# Nanobody substitutions against a bacterial DUF4326 domain

A glutamate stood out on the helical face of the target, its charged side chain set among leucines, an isoleucine and a valine near the end of the chain. The target was a bacterial DUF4326 domain-containing protein, possibly just one domain of it, and the binder was a 117-residue nanobody. All structures and binding effects here were computed, not measured, and may be mistaken.

Target sequence: MPQTKVVNVNRDQYDVYIGRGSIWGNPFRIGVDGTRKEVIDKYRIYLENNEKLLYHLQTLRGKRLGCYCKPKDCHGDVIVNTLNNVLGI

Starting nanobody: QVQLQESGGGLVQPGGSLRLSCAASGSISSPSTRGWYRQAPGKQRELVAAILSANVAFYADSVKGRFTISRDNAKNTVYLQMNSLKPEDTAVYYCTAGLRRENTKYWGQGTQVTVSS

Structure prediction before any mutation:
């Protein structure tokens, strides 16, 4: 199975959109809820406490996850780390 | 940096129960994901259960409803309660700790579980 990765929707084809407007979107906004690092950390806690998202997380395994963020860090990195590092073999 | 020690394996009859424990030594920064994998002779290692947060766990379909993963953060220990054991559950069971910020997974040395008449 290919590794899950985040791609920039303006540069690459993707399989699943994870940006704002999707169920995967980060509800925390840079400048309002903190710095880029802080909102990503808040997303990590948010995802960990969202049983429905965590249950569906396996549907993203092996997919190209589309977001506008790359090459900057974003919430997609939290998703990828969970899938590849924690649930992968 | 992190060492994991499984215990609680052994020989048990079909329908029996075992409880595996996995103590971590060293610092595990929170949050971490803890899990159990198993490998039977001649087979690939497979995920049995993972606990991603206090309230969310994943289970392999083959163990769902029979196995329960839990975590005691004060003791830095995870458990796997295995009920209604079947011969097909015979394997070496490994615990894991995944450190999401470091993108690192640690493995224990494994504990043997044998389910036989």
């Amino acid at each position: 199975m290919p590794q899950t990765k985040v791609v920039n929707v303006n540069r690459d084809q993707y399989d699943v959109y994870i940006g704002r407007g999707s169920i995967w979107g980060n509800p925390f906004r840079i400048g309002v809820d903190g710095t880029r690092k802080e909102v990503i950390d808040k997303y990590r806690i948010y995802l960990e406490n969202n049983e429905k998202l965590l249950y569906h997380l396996q549907t993203l395994r092996g997919k190209r996850l589309g977001c506008y963020c790359k090459p900057k860090d974003c919430h997609g990195d939290v998703i990828v780390n969970t899938l590849n590092n924690v649930l992968g073999i | 940096q992190v060492q994991l020690q499984e215990s609680g394996g052994g020989l048990v009859q079909p329908g029996g129960s075992l409880r595996l424990s996995c103590a971590a030594s060293g610092s595990i920064s929170s949050p971490s994901t803890r899990g159990w994998y198993r490998q039977a002779p001649g087979k690939q290692r497979e995920l049995v259960a993972a606990i991603l947060s206090a309230n969310v766990a994943f289970y392999a379909d083959s163990v769902k409803g029979r196995f329960t993963i839990s975590r005691d953060n004060a003791k830095n220990t995870v458990y796997l309660q295995m009920n209604s054991l079947k011969p097909e559950d015979t394997a070496v069971y490994y615990c894991t700790a995944g450190l999401r910020r470091e993108n690192t997974k640690y493995w224990g040395q494994g504990t043997q579980v044998t389910v036989s008449s």

Residues were numbered sequentially along each chain, not by an antibody scheme. Every substitution was in the nanobody, and each variant was compared with the baseline, the best design up to that point. The starting design had no reliably predicted binding position.

## Arg101→Ser

Arg101→Ser, in CDR3, left the ranking essentially unchanged. Neither version could be placed on the target with confidence, so there were no dependable contacts to compare. The starting design remained the baseline.

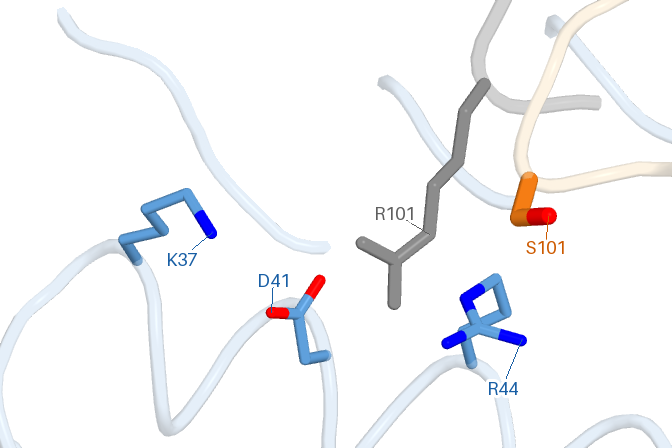
Arg101→Ser with target Lys37, Asp41 and Arg44, showing the old side chain in gray, the new one in orange and target residues in blue. In every panel, a dashed line is a polar contact in that particular model; some don't hold up in repeat predictions, and the text doesn't count them.

## Asn55→Arg + Arg100→Ile

Asn55→Arg + Arg100→Ile ranked far higher and became the baseline. The nanobody now had a defined position on the target. In CDR2, Arg55 lay against target Glu51, forming a salt bridge and a backbone hydrogen bond with it. In CDR3, Ile100 packed against target Glu48 and Thr82. Charge pairing and nonpolar packing were both plausible contributors, but their effects could not be separated.

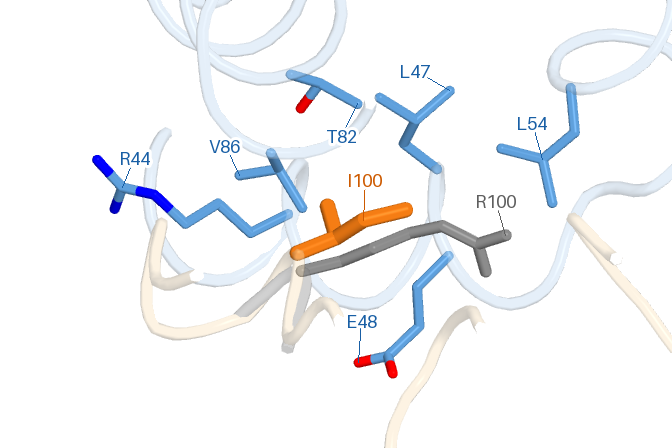
Arg100→Ile with target Arg44, Leu47, Glu48, Leu54, Thr82 and Val86, the old binder overlaid on the new pose.

## Arg101→Ser on the Arg55, Ile100 baseline

This time Arg101→Ser was predicted to stabilize the complex, and it was kept. Arginine had formed a salt bridge with target Glu48. Serine replaced that with side-chain and backbone hydrogen bonds to the same glutamate and still touched target Ile45.

Binder Ile100 also gained a backbone hydrogen bond to Glu48, and binder Pro31 packed against it, while binder Ser32 lost its bond there. The shorter side chain probably let the loop settle closer around the glutamate.

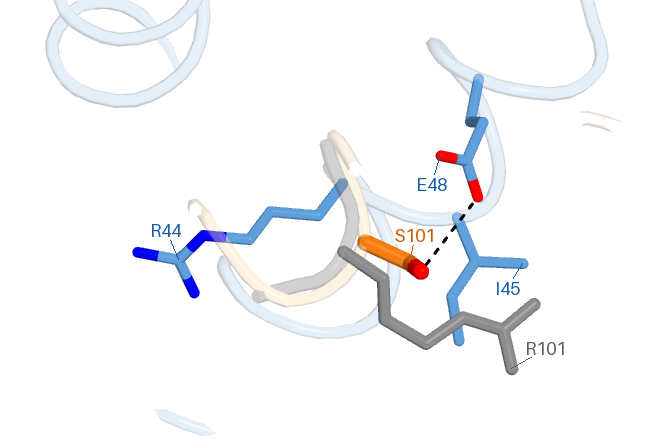
Arg101→Ser with target Arg44, Ile45 and Glu48.

## Thr33→Ile + Ala54→Pro + Phe58→Leu

Thr33→Ile + Ala54→Pro + Phe58→Leu came out ahead in the prediction, and all three were carried forward. Ile33 in CDR1 met target Leu87 as threonine had, but with a fully nonpolar side chain. In CDR2, Pro54, which has no amide hydrogen to donate, lost alanine's backbone bond to target Glu51. Leu58 rested on target Gln58, whereas phenylalanine had contacted target Ile89.

Elsewhere, binder Ile100 added packing against target Arg44 and Leu47, and binder Lys105 bonded to the backbone of target Val86. The gain belonged to the set as a whole.

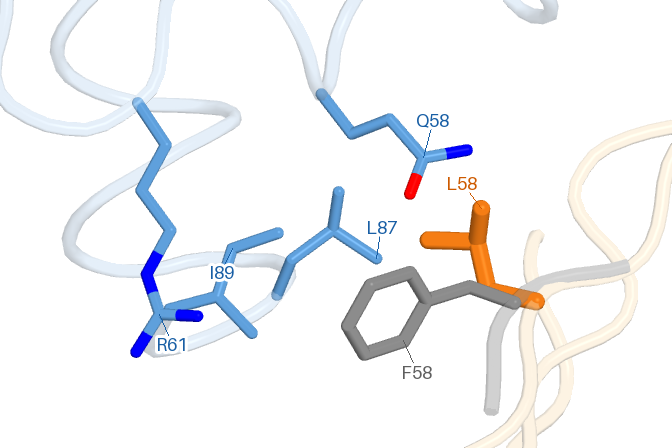
Phe58→Leu with target Gln58, Arg61, Leu87 and Ile89.

## Leu52→Glu + Ile100→Leu

Leu52→Glu + Ile100→Leu was predicted to destabilize the complex severely and was dropped. The nanobody could no longer be placed reliably. Leu52 in CDR2 had packed against target Leu54 and Leu87, a nonpolar patch ill suited to a carboxylate. Ile100 had fitted among target Arg44, Leu47, Glu48 and Thr82, where leucine's different branching might also have mattered. Either change, or both, could have been responsible.

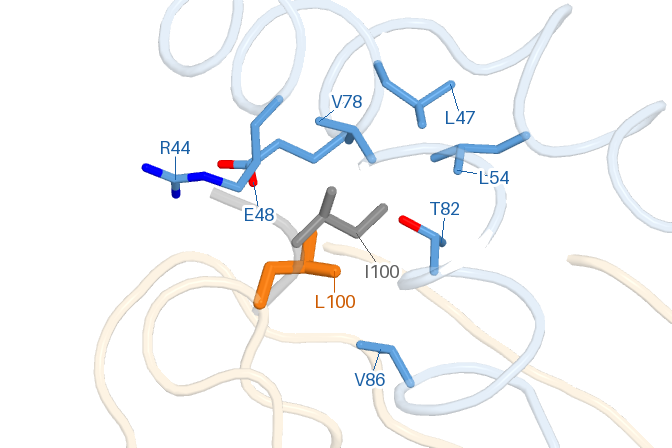
Ile100→Leu with target Arg44, Leu47, Glu48, Leu54, Val78, Thr82 and Val86.

## Ser53→Asn + Lys105→Asn

The Ser53→Asn + Lys105→Asn variant ranked far lower, so the baseline stood. Asn53 in CDR2 touched target Glu51 and Leu54 but lacked serine's hydrogen bond to Glu51. Lys105 in CDR3 had lain along target Val86 and bonded to the backbone of both Asn85 and Val86, while the shorter asparagine kept only the Val86 bond.

The losses spread: binder Arg55 gave up its backbone bond to Glu51, binder Ile100 left target Leu47, and binder Ser101 left target Ile45. This suggested that both loops had loosened.

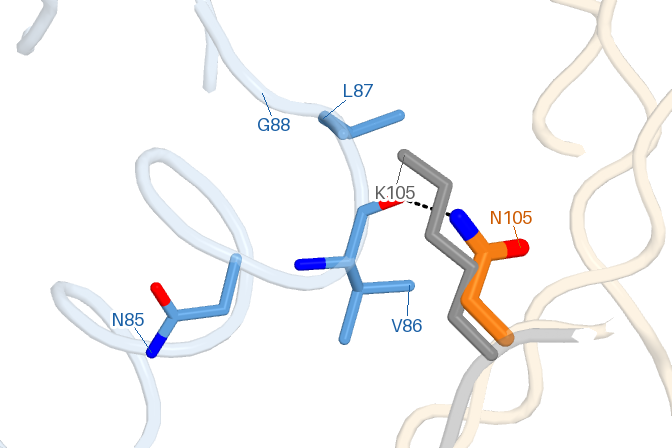
Lys105→Asn with target Asn85, Val86, Leu87 and Gly88.

## Asn103→Glu

Asn103→Glu in CDR3 was computed to be neutral and was not adopted. Glutamate preserved the hydrogen bond to target Asn81, packed against Asn81 and Arg44, and formed a salt bridge with that arginine. The extra contacts brought no predicted benefit, perhaps because pairing the charges barely repaid the cost of taking them out of water.

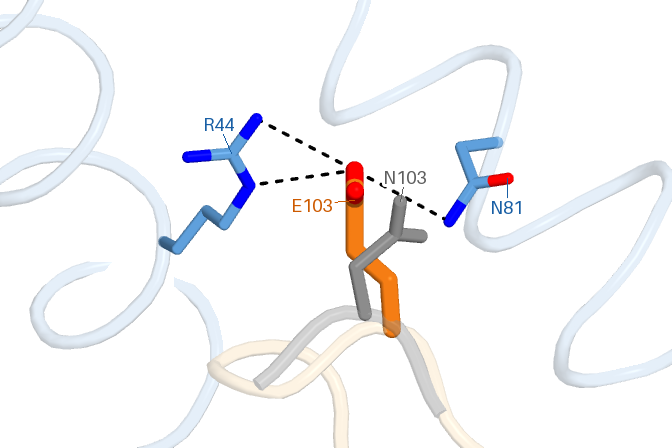
Asn103→Glu with target Arg44 and Asn81.

## Arg55→Lys

With Arg55→Lys the ranking stayed about level, and arginine was retained. Lysine kept the packing and backbone hydrogen bond with target Glu51 but not the salt bridge. That particular ion pair therefore seemed dispensable, although both side chains were long and positively charged.

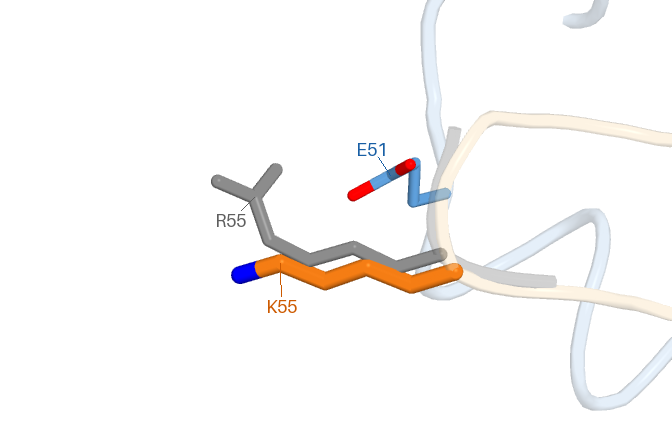
Arg55→Lys with target Glu51.

## Pro31→Thr + Glu102→Thr

Pro31→Thr + Glu102→Thr was computed to be favorable and became the baseline. Pro31 in CDR1 had packed against target Glu48 and Asn49. Threonine lost the Asn49 contact but stayed against Glu48 and hydrogen-bonded to it. Position 102 in CDR3 made no lasting target contact with either side chain. The new bond may have helped, as may the removal of a negative charge from a loop facing a glutamate.

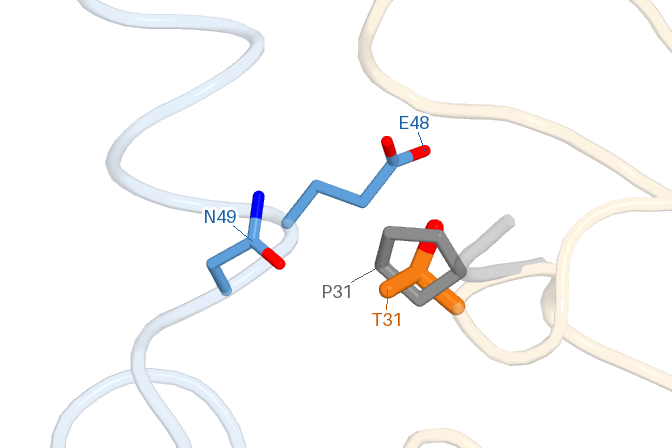
Pro31→Thr with target Glu48 and Asn49.

## Leu52→Gln + Ser101→Arg

Leu52→Gln + Ser101→Arg fell far behind in the prediction and was discarded. Gln52 kept contact with target Leu54 and bonded to the backbone of target Glu48, but lost target Leu87. Arg101 touched target Ile45 and traded serine's hydrogen bonds to Glu48 for a salt bridge, reversing an earlier favorable change.

Binder Ser53 and Arg55 lost their packing on target Glu51, and Arg55 its backbone bond. New contacts from binder Ile33, Val56 and Leu58 to target Val86, Leu54 and Leu87, respectively, evidently did not compensate.

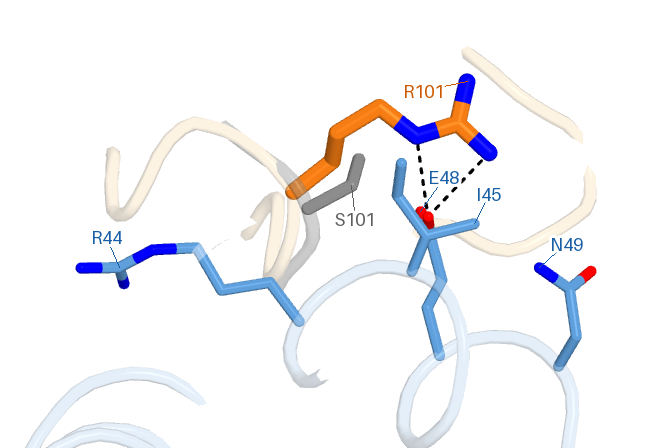
Ser101→Arg with target Arg44, Ile45, Glu48 and Asn49.

## Asn103→Gly

Asn103→Gly was predicted to be harmless but offered no gain, so asparagine stayed. Glycine lost the hydrogen bond to target Asn81 and only grazed that residue. Since neither adding contacts nor removing them had moved the ranking, position 103 appeared to contribute little.

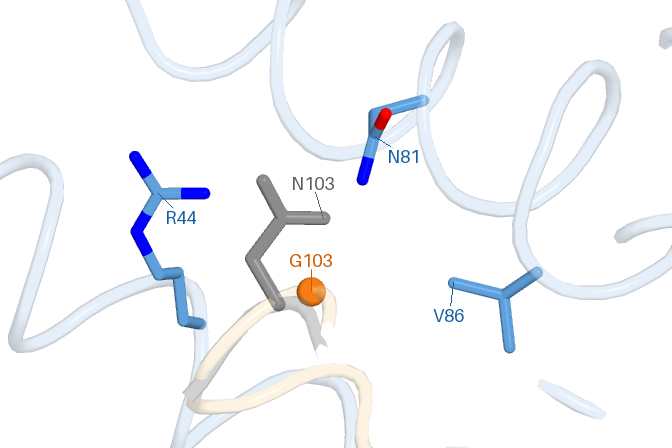
Asn103→Gly with target Arg44, Asn81 and Val86.

## Leu52→Thr + Ser101→Phe

The pair Leu52→Thr + Ser101→Phe was computed to be strongly unfavorable and was rejected. The shorter Thr52 reached target Leu54 but not Leu87. Phe101 lay against target Ile45 with neither of serine's hydrogen bonds to target Glu48. Binder Arg55 again lost its packing and backbone bond at target Glu51. Both substitutions removed contacts, so neither could be singled out.

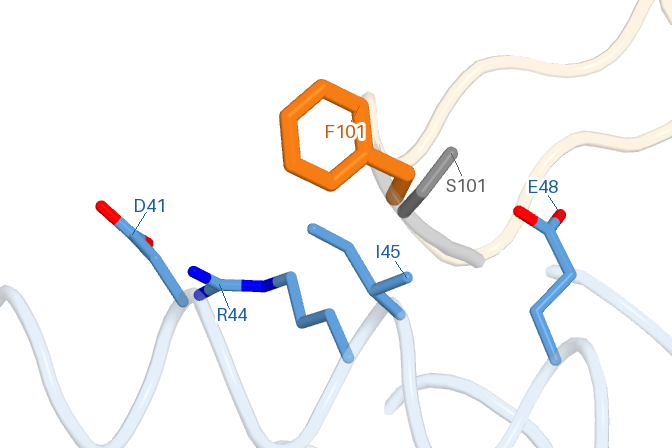
Ser101→Phe with target Asp41, Arg44, Ile45 and Glu48.

## Gly98→Ala

Gly98→Ala ranked higher and was carried forward. The contacts did not explain why: this CDR3 position only brushed target Val86 before and after, and binder Ile33 lost its packing on target Leu87. Alanine allows fewer backbone conformations than glycine, so it may have steadied the base of the loop.

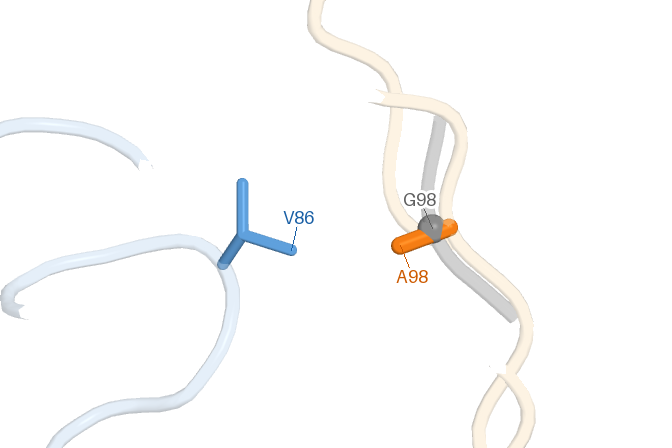
Gly98→Ala with target Val86.

## Ser101→Lys

Ser101→Lys was predicted to be harmful, and serine was kept. Lysine preserved the contact with target Ile45 and the backbone bond to target Glu48, but lost the side-chain hydrogen bond. As with arginine, a long cation appeared to suit this spot less well than a short hydroxyl, despite the acidic partner.

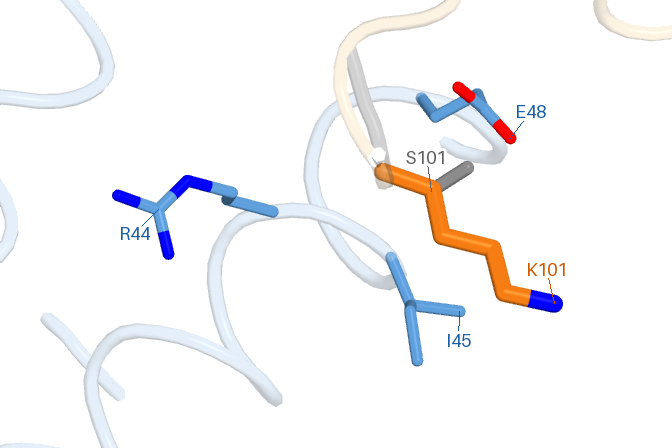
Ser101→Lys with target Arg44, Ile45 and Glu48.

## Ile33→Leu + Leu52→Ile + Pro54→Leu

Ile33→Leu + Leu52→Ile + Pro54→Leu ranked far below the baseline and was not kept. Leu33 packed against target Leu87, which isoleucine had only skimmed, and binder position 54 remained in marginal contact with target Glu51. Ile52 held on to target Leu54 but lost Leu87, as glutamine and threonine had. Leucine's shape might thus have mattered beyond its hydrophobicity, though losing proline's rigidity could also have been costly.

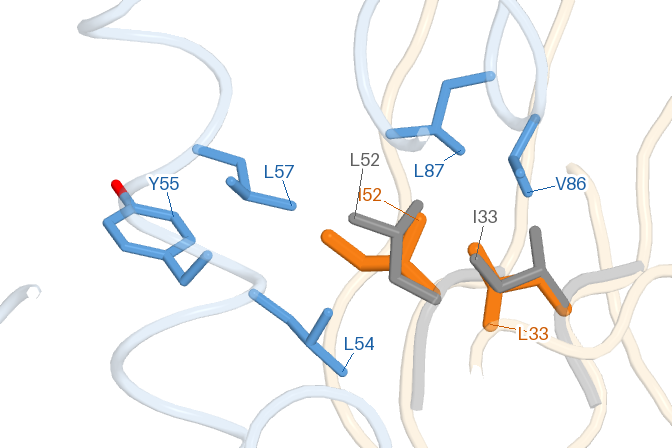
Leu52→Ile and Ile33→Leu with target Leu54, Tyr55, Leu57, Val86 and Leu87.

## Ser32→Ala + Leu99→Tyr + Asn103→Gly

Ser32→Ala + Leu99→Tyr + Asn103→Gly came out roughly even in the prediction, leaving the baseline in place. Position 32 in CDR1 had no persistent target contact either way, position 99 in CDR3 stayed at the fringe of target Glu48, and Gly103 lost the bond to target Asn81.

Binder Ile33 regained target Leu87, while binder Thr31 lost its bond to Glu48 and binder Leu58 left target Gln58. These shifts either offset one another or mattered little.

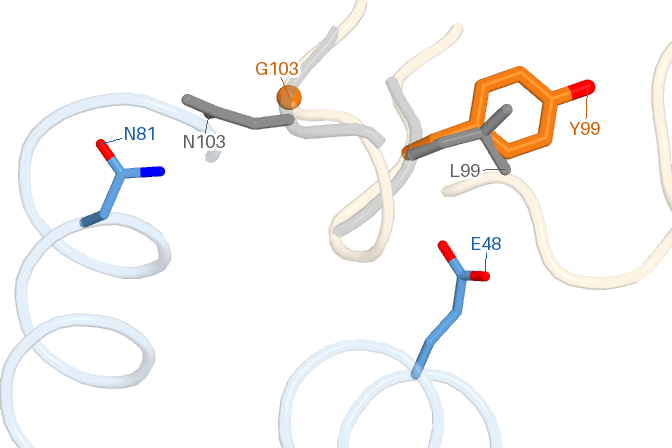
Asn103→Gly and Leu99→Tyr with target Glu48 and Asn81.

## The resulting design

The best design was the baseline established by Gly98→Ala. It also carried Pro31→Thr, Thr33→Ile, Ala54→Pro, Asn55→Arg, Phe58→Leu, Arg100→Ile, Arg101→Ser and Glu102→Thr. It ranked far higher than the start, and its interface was predicted with confidence.

Final nanobody: QVQLQESGGGLVQPGGSLRLSCAASGSISSTSIRGWYRQAPGKQRELVAAILSPRVALYADSVKGRFTISRDNAKNTVYLQMNSLKPEDTAVYYCTAALISTNTKYWGQGTQVTVSS

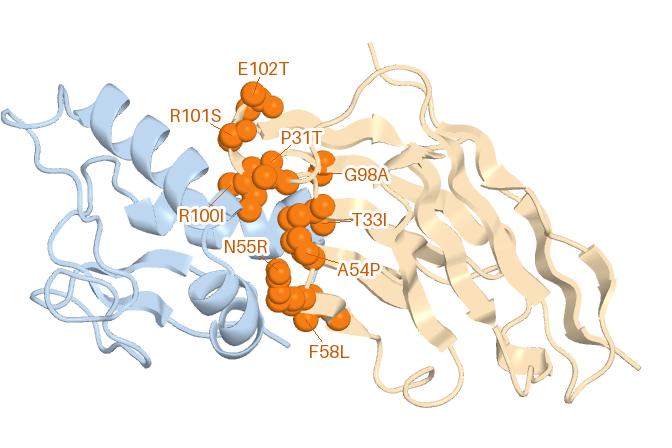
The whole final complex, with the target in pale blue, the binder in pale orange and side chains that differ from the start as orange spheres.

## What the predictions favored on this target

Around the target's glutamates, the predictions favored short hydroxyl side chains and backbone hydrogen bonds. Target Glu48 was met by binder Thr31, Ser101 and the backbone of Ile100, with the clearest evidence for serine at 101. Target Glu51 was met by binder Ser53 and by arginine or lysine at 55. Salt bridges brought no evident advantage of their own.

The favored nonpolar contacts came from binder Ile100, among target Arg44, Leu47, Glu48 and Thr82, and binder Leu52, spanning target Leu54 and Leu87. Binder Val56 and Leu58 covered target Tyr55 and Gln58. Near the target's C-terminus, the long Lys105 of the binder reached the backbone of Asn85 and Val86. From the nanobody framework, Tyr37 bonded to the backbone of target Val86 and Leu87, and Leu47 rested on target Ile89. Alanine was preferred to glycine at binder position 98, while 103 was permissive.

The predictions argued against long or bulky side chains at binder position 101. They also cautioned against replacing binder Leu52, Ser53, Ile100 or Lys105, although those losses all came in combined variants. Every variant that changed Leu52 ranked far lower, whether the replacement was charged, polar or simply branched differently.